# Reading a nanobody interface on a thioredoxin family protein

The target, a thioredoxin family protein from Mammaliicoccus: MTKNLLFGSPTCQPCKALKEKLVDLGYEFEYVDCAETPDMAAKYGVMSTPTLIKVDENGATIKRVTGQGAAFAMAQEDK

The starting binder, a nanobody (VHH): QVQLVESGGGSVQAGGSLRLSCAASGSISIINVFGWFRQAPGKEREGVAALITGSGTTYYANSVKGRFTVSLDNAKNTVYLQMNSLKPEDTALYYCAAMRTTTLADGSLRFYYYWGQGTQVTVSA

A model of the two together, with the target as the first chain:
């Protein structure tokens, strides 16, 4: 019902590092490439990459954090 | 420092067409993306269409693909949304938006947003 969106880009080193750590944690997420889909970043009001957002079945934000460390911490609590 | 003013909203019957305009002024040379968003009563604002200023690449929400077209007139600094084959579910307040993207030294992105005040579109069955 809920899902996790990781907003990042191919050039973003902290996004790459975070993605690897989330995969190692077994955390399920959808990766959103902000360079490829900037409209998605705008839809959720993303201010910077990386940003991790948990959404409900209607796409509404349940919680969000910005930055590699905060995002990994959020994923650890959510797991 | 970027101002966006929408116009062209109104009422139309299902199957009809409307063209929305968004006049941009100010420091518009720094804008990477122009976009259209909409918000229906009781719903969250959703992205409808976007145009990347450098490449001219466009993106559309699945619900409007094939019916809506976003375009930019550089001479007038005006973004358009041509809406064809309108349906009652297209009824919403439509917003023009502009986004500036910067890349930091570590490759991460920073986004800045500018919004218009919106123009109402109402589609009757």
């Amino acid at each position: 019902m809920t899902k996790n969106l990781l907003f990042g880009s191919p050039t973003c080193q902290p996004c790459k590092a975070l993605k690897e750590k989330l995969v190692d944690l077994g955390y399920e997420f959808e990766y959103v490439d902000c360079a490829e889909t900037p409209d998605m970043a705008a839809k959720y009001g993303v201010m910077s990459t990386p940003t991790l957002i948990k959404v409900d079945e209607n796409g509404a934000t349940i919680k969000r954090v910005t930055g590699q460390g905060a995002a990994f911490a959020m994923a650890q609590e959510d797991k | 420092q970027v101002q966006l003013v929408e116009s062209g909203g109104g009422s139309v019957q299902a199957g009809g067409s409307l063209r929305l305009s968004c006049a941009a002024s100010g420091s518009i040379s720094i804008i990477n993306v122009f976009g259209w968003f909409r918000q229906a009563p009781g719903k969250e604002r959703e992205g409808v269409a976007a145009l990347i200023t450098g490449s001219g690449t466009t993106y559309y929400a699945n619900s409007v693909k094939g019916r809506f077209t976003v375009s930019l007139d550089n001479a007038k600094n005006t973004v358009y949304l041509q809406m064809n084959s309108l349906k009652p579910e297209d009824t919403a307040l439509y917003y023009c938006a502009a986004m500036r993207t910067t890349t930091l030294a570590d490759g991460s992105l920073r986004f800045y947003y500018y919004w218009g005040q919106g123009t109402q579109v109402t589609v009757s069955a």

The site on the target includes loop residues S9 to C12, C34, A35 and G45 to T49, along with helical residues Q13, P14, P38, D39, A41 and A42. The starting binder lays CDR3 along the loops, while CDR1 and CDR2 meet the target around P38.

All structures and binding outcomes here are computed predictions, not laboratory measurements. Numbering runs sequentially along each chain and follows no antibody scheme. Every substitution is in the binder, and each variant is made from and compared with the reference, the best design so far.

## 1. What does Y to H at position 59 do?

Result: Predicted affinity rises, and H59 enters the reference. In CDR2, the binder's Y59 rests against target D39 and hydrogen bonds to the backbone of target E36. Histidine stays against D39 and bonds to it instead. The shorter ring may be better placed to serve this acidic side chain.

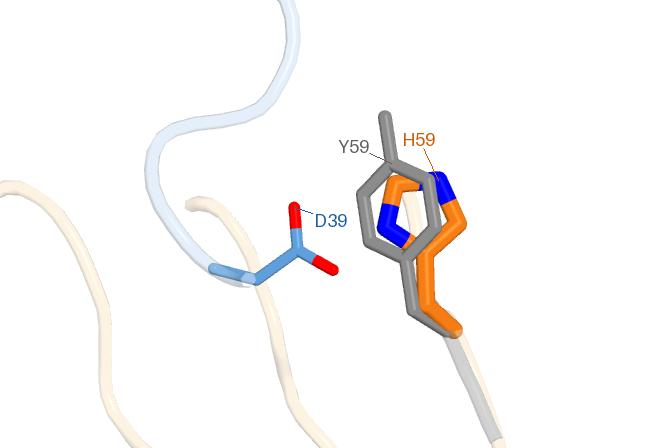
Y to H at position 59 beside target D39, with the old binder laid onto the new pose, the old side chain gray, the new one orange and the target blue. Dashes in these pictures mark polar contacts in a single prediction; some don't hold up in repeat predictions, and the text doesn't count them.

## 2. How does V to L at position 33 fare?

Result: The variant comes out ahead in the prediction and becomes the reference. Both residues at this CDR1 position lie against target P38 and D39. The partners are unchanged, but leucine's extra carbon plausibly fills the space more snugly, and later models show it reaching target A42 too.

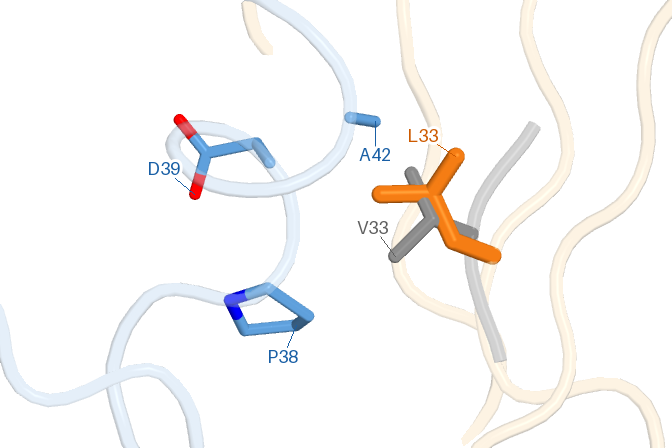
V to L at position 33, with target P38, D39 and A42.

## 3. What about S to G at position 108 with L to Y at position 109?

Result: The pair is favored by the calculation, and both are carried forward. In CDR3, position 108 only grazes the target before and after. Tyrosine keeps leucine's backbone hydrogen bonds to target T49 and its contact with S9, and spreads onto target P10, C34 and A35. The binder's G107 trades its bonds to target T11 and C12 for one to S9. The broader ring is an appealing explanation, but this variant cannot separate the substitutions.

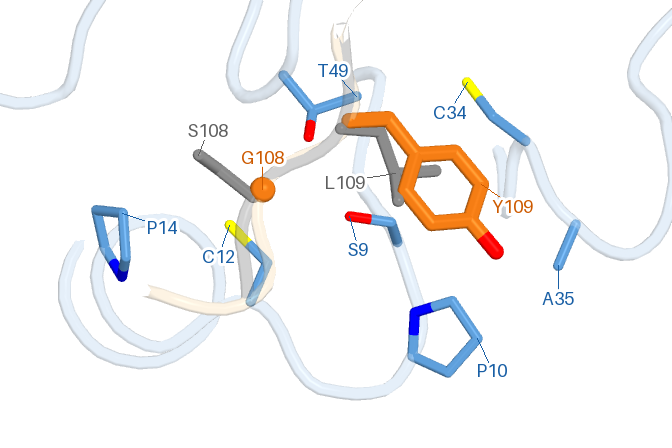
S to G at position 108 and L to Y at position 109, with target S9, P10, C12, C34, A35 and T49.

## 4. What happens with Y to L at position 109?

Result: Predicted affinity falls, so Y109 stays. Leucine holds the backbone bonds to target T49 but gives up target P10 and A35, and the binder's G107 returns to its earlier partners. Since G108 is unchanged, this isolates the tyrosine's benefit, which probably comes from covering more surface.

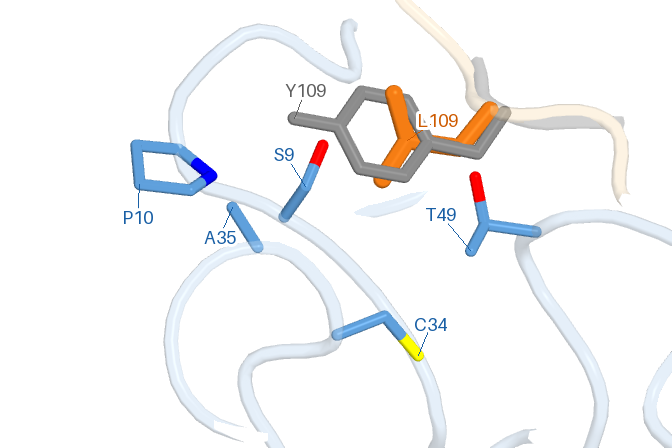
Y to L at position 109, with target S9, P10, C34, A35 and T49.

## 5. How do N to Y at position 32 and R to L at position 110 fare together?

Result: The variant falls far behind in the prediction, and neither is kept. In CDR1, tyrosine settles against target P38, which asparagine only brushes. In CDR3, leucine is as loosely engaged with target M47 and S48 as arginine is. These contacts do not explain the loss, and either substitution could be responsible.

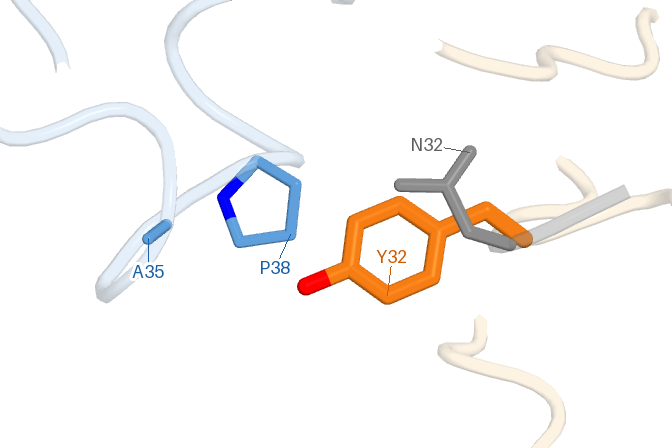
N to Y at position 32, with target A35 and P38.

## 6. What does T to A at position 58 do?

Result: Predicted affinity is about the same, and the reference keeps T58. Neither side chain at this CDR2 position makes lasting contact with the target, which fits the lack of effect.

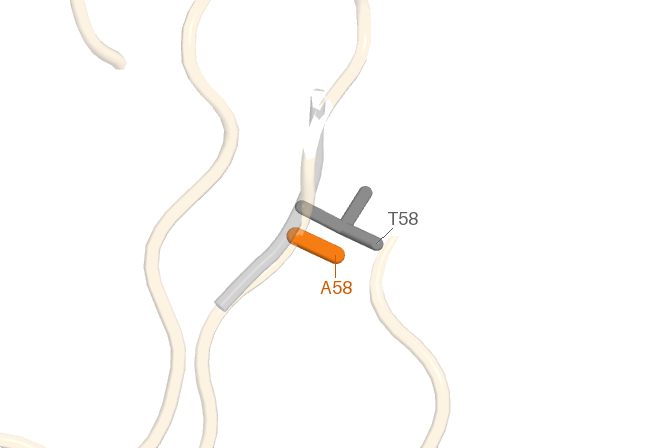
T to A at position 58, with no target residue near enough to draw.

## 7. What about I to M at position 52?

Result: This variant is expected to be a weaker binder, and I52 remains. Both CDR2 side chains sit against target P38, but with methionine the binder's H59 loses its hydrogen bond to target D39. A compact, branched side chain may support this patch better than a long, flexible one.

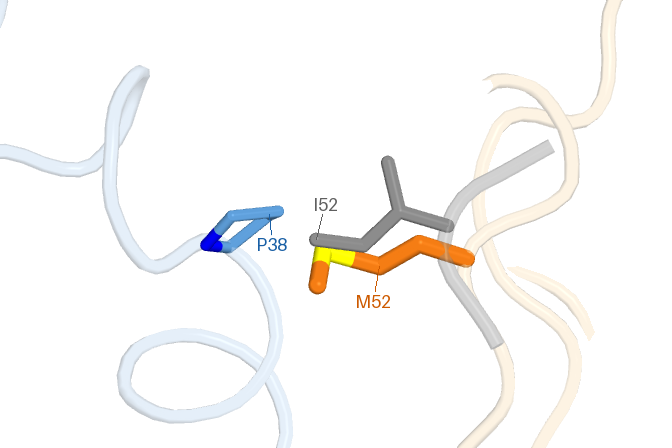
I to M at position 52, with target P38.

## 8. What happens with Y to Q at position 109?

Result: The calculation strongly disfavors it, and the reference is unchanged. The variant has no reliable placement on the target, so its contacts cannot be read. Glutamine presumably cannot replace the broad surface that tyrosine lays over target P10, C34 and A35.

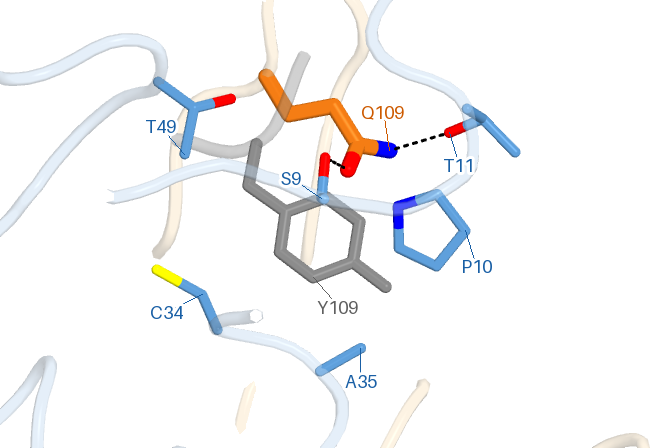
Y to Q at position 109, with target S9, P10, C34, A35 and T49.

## 9. How does R to H at position 110 fare?

Result: Predicted affinity is lower, so R110 is retained. Arginine only skims target M47 and S48, whereas histidine hydrogen bonds to the M47 backbone. Meanwhile the bond between binder H59 and target D39 disappears. A new hydrogen bond evidently does not guarantee a gain, though the cause of the loss is unclear.

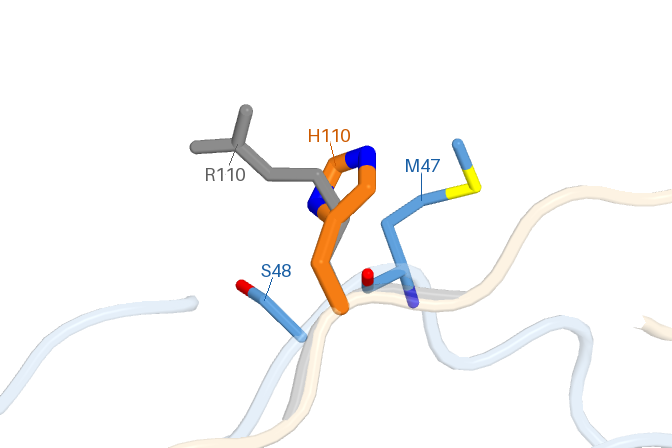
R to H at position 110, with target M47 and S48.

## 10. What does I to R at position 52 do?

Result: The variant comes out behind in the prediction and is set aside. Arginine keeps the contact with target P38, hydrogen bonds to the backbone of target E36 and forms a salt bridge with target D39. The binder's H59 loses its own bond to D39, so arginine may merely displace an existing partner. Like methionine, it is also more flexible than isoleucine.

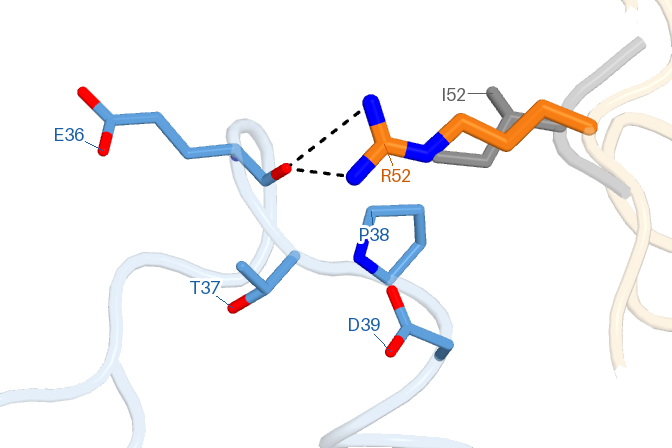
I to R at position 52, with target E36, T37, P38 and D39.

## 11. What about L to Y at position 33 with Y to D at position 109?

Result: Predicted affinity drops, and both are discarded. Y33 retains target P38 but loses leucine's contacts with D39 and A42. D109 hydrogen bonds to target S9 and T49 but leaves P10, C34 and A35 uncovered. The binder's H59, M99 and D106 also lose contacts. Packing thins at both sites, so the cost cannot be assigned to either one.

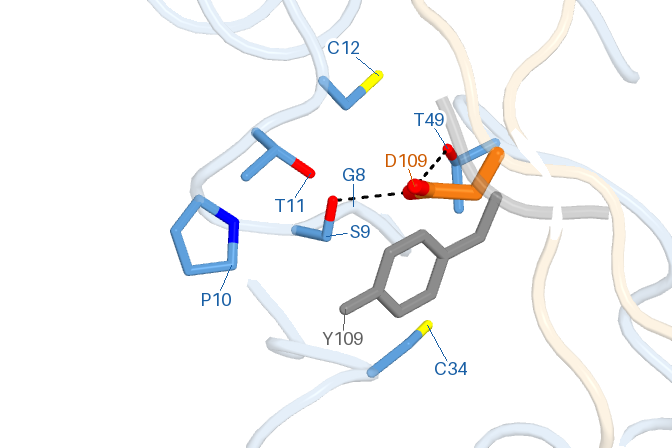
Y to D at position 109, with target S9, P10, T11, C12, C34 and T49.

## 12. What happens with G to L at position 108?

Result: A much weaker binder is predicted, and G108 stays. Glycine lies lightly against target S9, C12 and T49, while the leucine variant yields no dependable bound structure. There is probably too little room here for a bulky side chain.

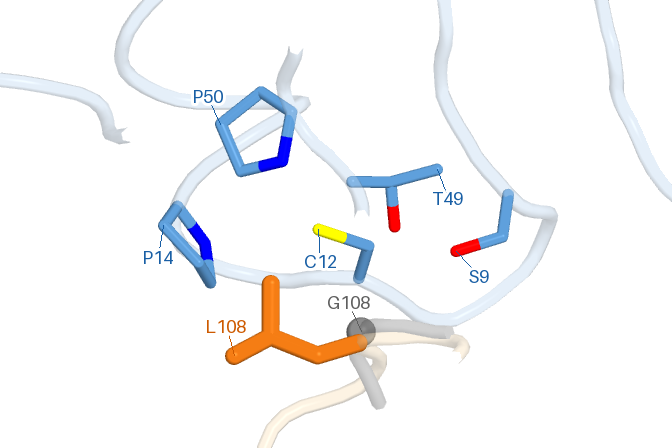
G to L at position 108, laid onto the earlier design's pose, with target S9, C12, P14, T49 and P50.

## 13. How does G to F at position 107 fare?

Result: Predicted affinity falls sharply, so G107 is kept. The glycine backbone hydrogen bonds to target S9, but with phenylalanine the binder's position becomes uncertain. The ring may crowd the target, or this part of CDR3 may need a backbone shape that glycine adopts most easily.

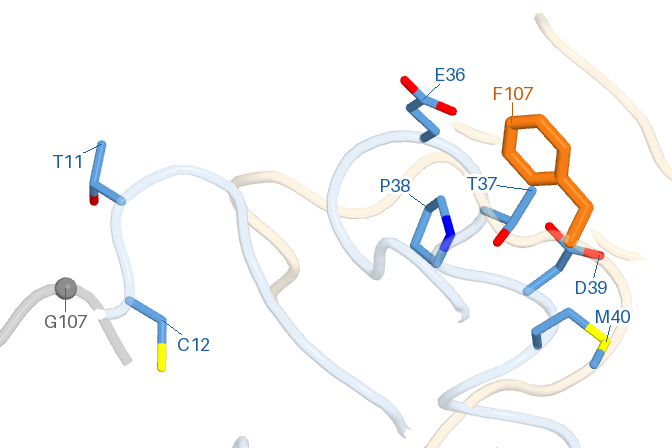
G to F at position 107, laid onto the earlier design's pose, with target T11, C12 and E36 to M40.

## 14. What do I to F at position 52 and D to Y at position 106 do together?

Result: The pair is heavily disfavored by the calculation, and the reference stands. F52 meets target P38 as isoleucine does. In CDR3, Y106 preserves aspartate's backbone bond to target Q13 and its contact with P14, adding contact with target C12 and a hydrogen bond to the T49 backbone. These apparent gains leave the outcome unexplained, and neither substitution is tested alone.

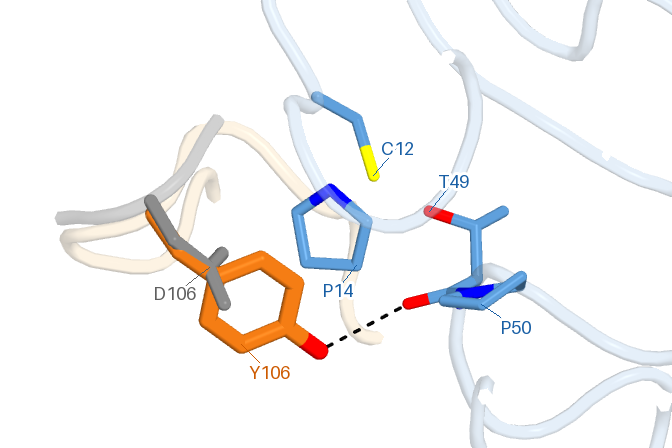
D to Y at position 106, with target C12, P14, T49 and P50.

## 15. What about L to H at position 33?

Result: Predicted affinity is far lower, and L33 remains. Histidine touches target P38 and D39 but not A42. The binder's M99 also loses A42, and H59 loses its bond to D39. A flat, polar ring seems a poor substitute for leucine against the nonpolar proline and alanine.

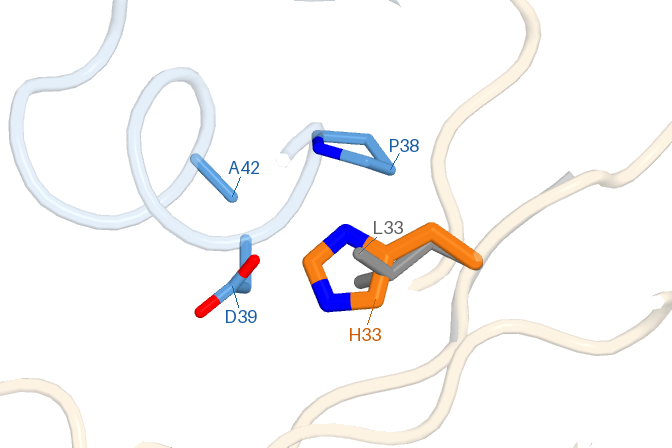
L to H at position 33, with target P38, D39 and A42.

## 16. What happens with T to I at position 101?

Result: The variant is expected to be a stronger binder, and I101 joins the reference. Threonine at this CDR3 position has no persistent target contact, while isoleucine just reaches target P38. It may extend the nonpolar cover around the proline or steady the loop, but so light a touch explains little by itself.

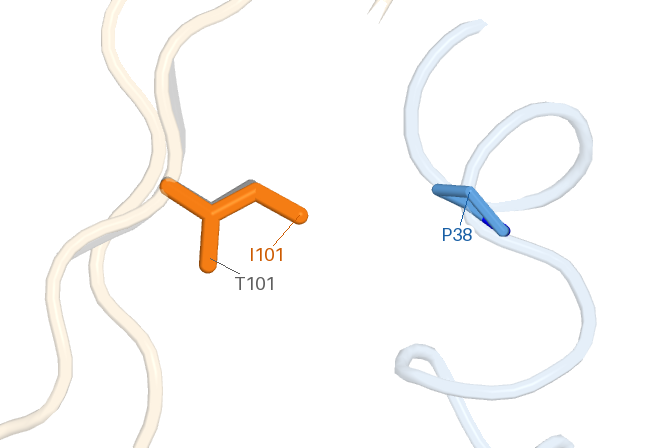
T to I at position 101, with target P38.

## 17. How do Y to D at position 109 and Y to F at position 113 fare together?

Result: They come out far behind in the prediction, and both tyrosines stay. D109 again bonds to target S9 and T49 while abandoning P10, C34 and A35. In CDR3, F113 lacks the hydroxyl that bonds to the backbone of target A41 and V46, and it slips away from G45, V46 and M47.

The whole binder shifts: its E44 gains a salt bridge with target K43, while its I52 leaves target P38. Losing the hydroxyl may release an anchor, but the two effects are not separated.

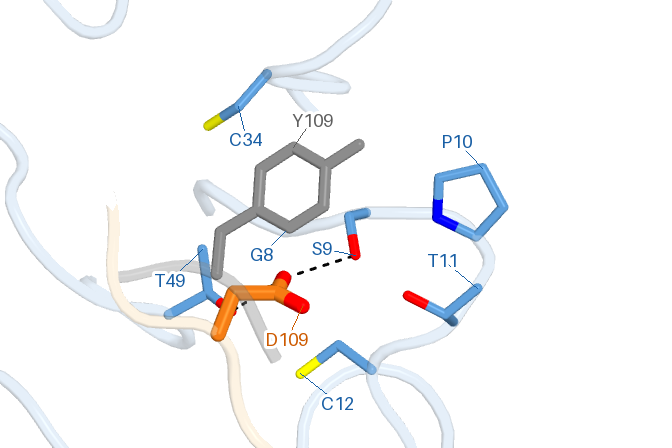
Y to D at position 109, with target S9, P10, T11, C12, C34 and T49.

## 18. What about T to A at position 58 with G to S at position 108?

Result: Predicted affinity is higher, and both pass into the reference. A58 remains clear of the target. The restored S108 brushes target P14 as well as glycine's neighbors S9, C12 and T49. Since A58 alone makes no clear difference in variant 6, serine is the likelier contributor, perhaps by restraining the loop.

The gain comes despite lost hydrogen bonds from binder H59 to target D39 and from binder Y109 to target S9, so neither appears essential.

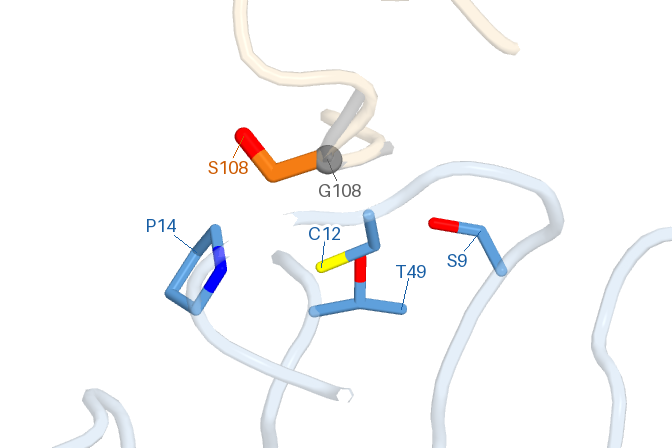
G to S at position 108, with target S9, C12, P14 and T49.

## 19. What does F to I at position 111 do?

Result: Predicted affinity falls steeply, and F111 is retained. This CDR3 ring nestles among target C34, A41 and V46 to T49. Isoleucine keeps the backbone bond to M47 but packs only against V46 and M47, and the binder's L33 and M99 lose target A42. A smaller hydrophobic side chain apparently cannot fill the space.

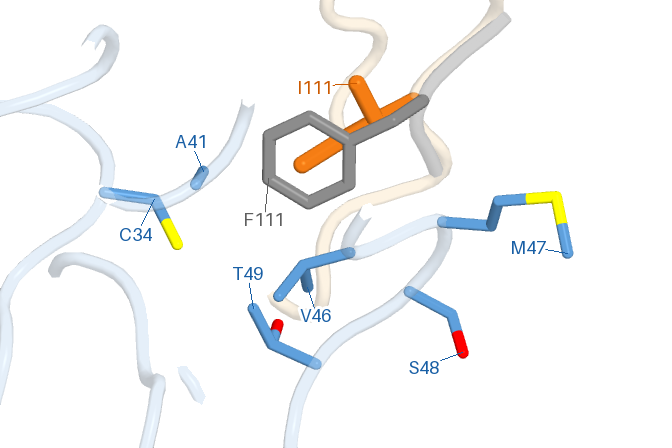
F to I at position 111, with target C34, A41, V46, M47, S48 and T49.

## The final design

The best design is variant 18: QVQLVESGGGSVQAGGSLRLSCAASGSISIINLFGWFRQAPGKEREGVAALITGSGTAHYANSVKGRFTVSLDNAKNTVYLQMNSLKPEDTALYYCAAMRITTLADGSYRFYYYWGQGTQVTVSA

It differs from the start by V to L at position 33, T to A at 58, Y to H at 59, T to I at 101 and L to Y at 109. Its predicted affinity is much higher than the starting design's, and its interface is modelled with confidence.

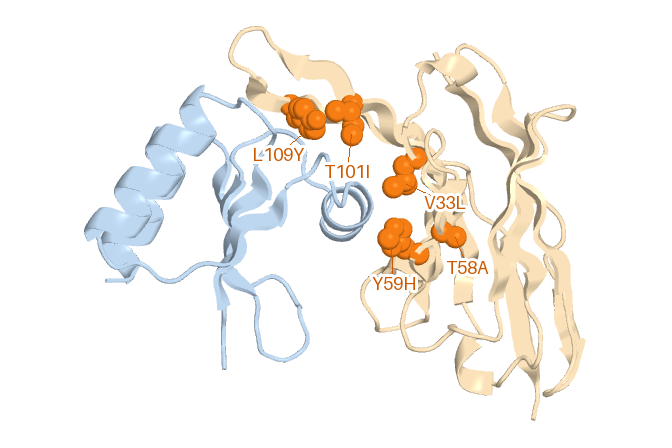
The final complex, with the target pale blue, the binder pale orange and the side chains that differ from the start as orange spheres.

## What this target wants from a binder

The predictions favor a CDR3 that combines backbone hydrogen bonds to target S9, Q13, M47 and T49 with well-placed aromatic rings. The binder's Y109 covers target P10, C34 and A35, and its F111 fills the space between target C34, A41 and V46 to T49. Binder Y113 bonds to the target backbone at A41 and V46, although its importance is never tested alone. Small residues suit the loop just before these rings, with glycine at 107 and probably serine at 108.

Around target P38 and A42, the calculation prefers aliphatic side chains: the binder's L33, I52 and I101, alongside the untested M99. Histidine is favored over tyrosine at binder position 59, next to target D39.

The predictions argue against bulk at binder positions 107 and 108, replacing the rings at 109 and 111, a polar ring at 33, long flexible side chains at 52 and histidine in place of R110. New hydrogen bonds or salt bridges alone are a poor guide here, since several variants gain them and still lose predicted affinity.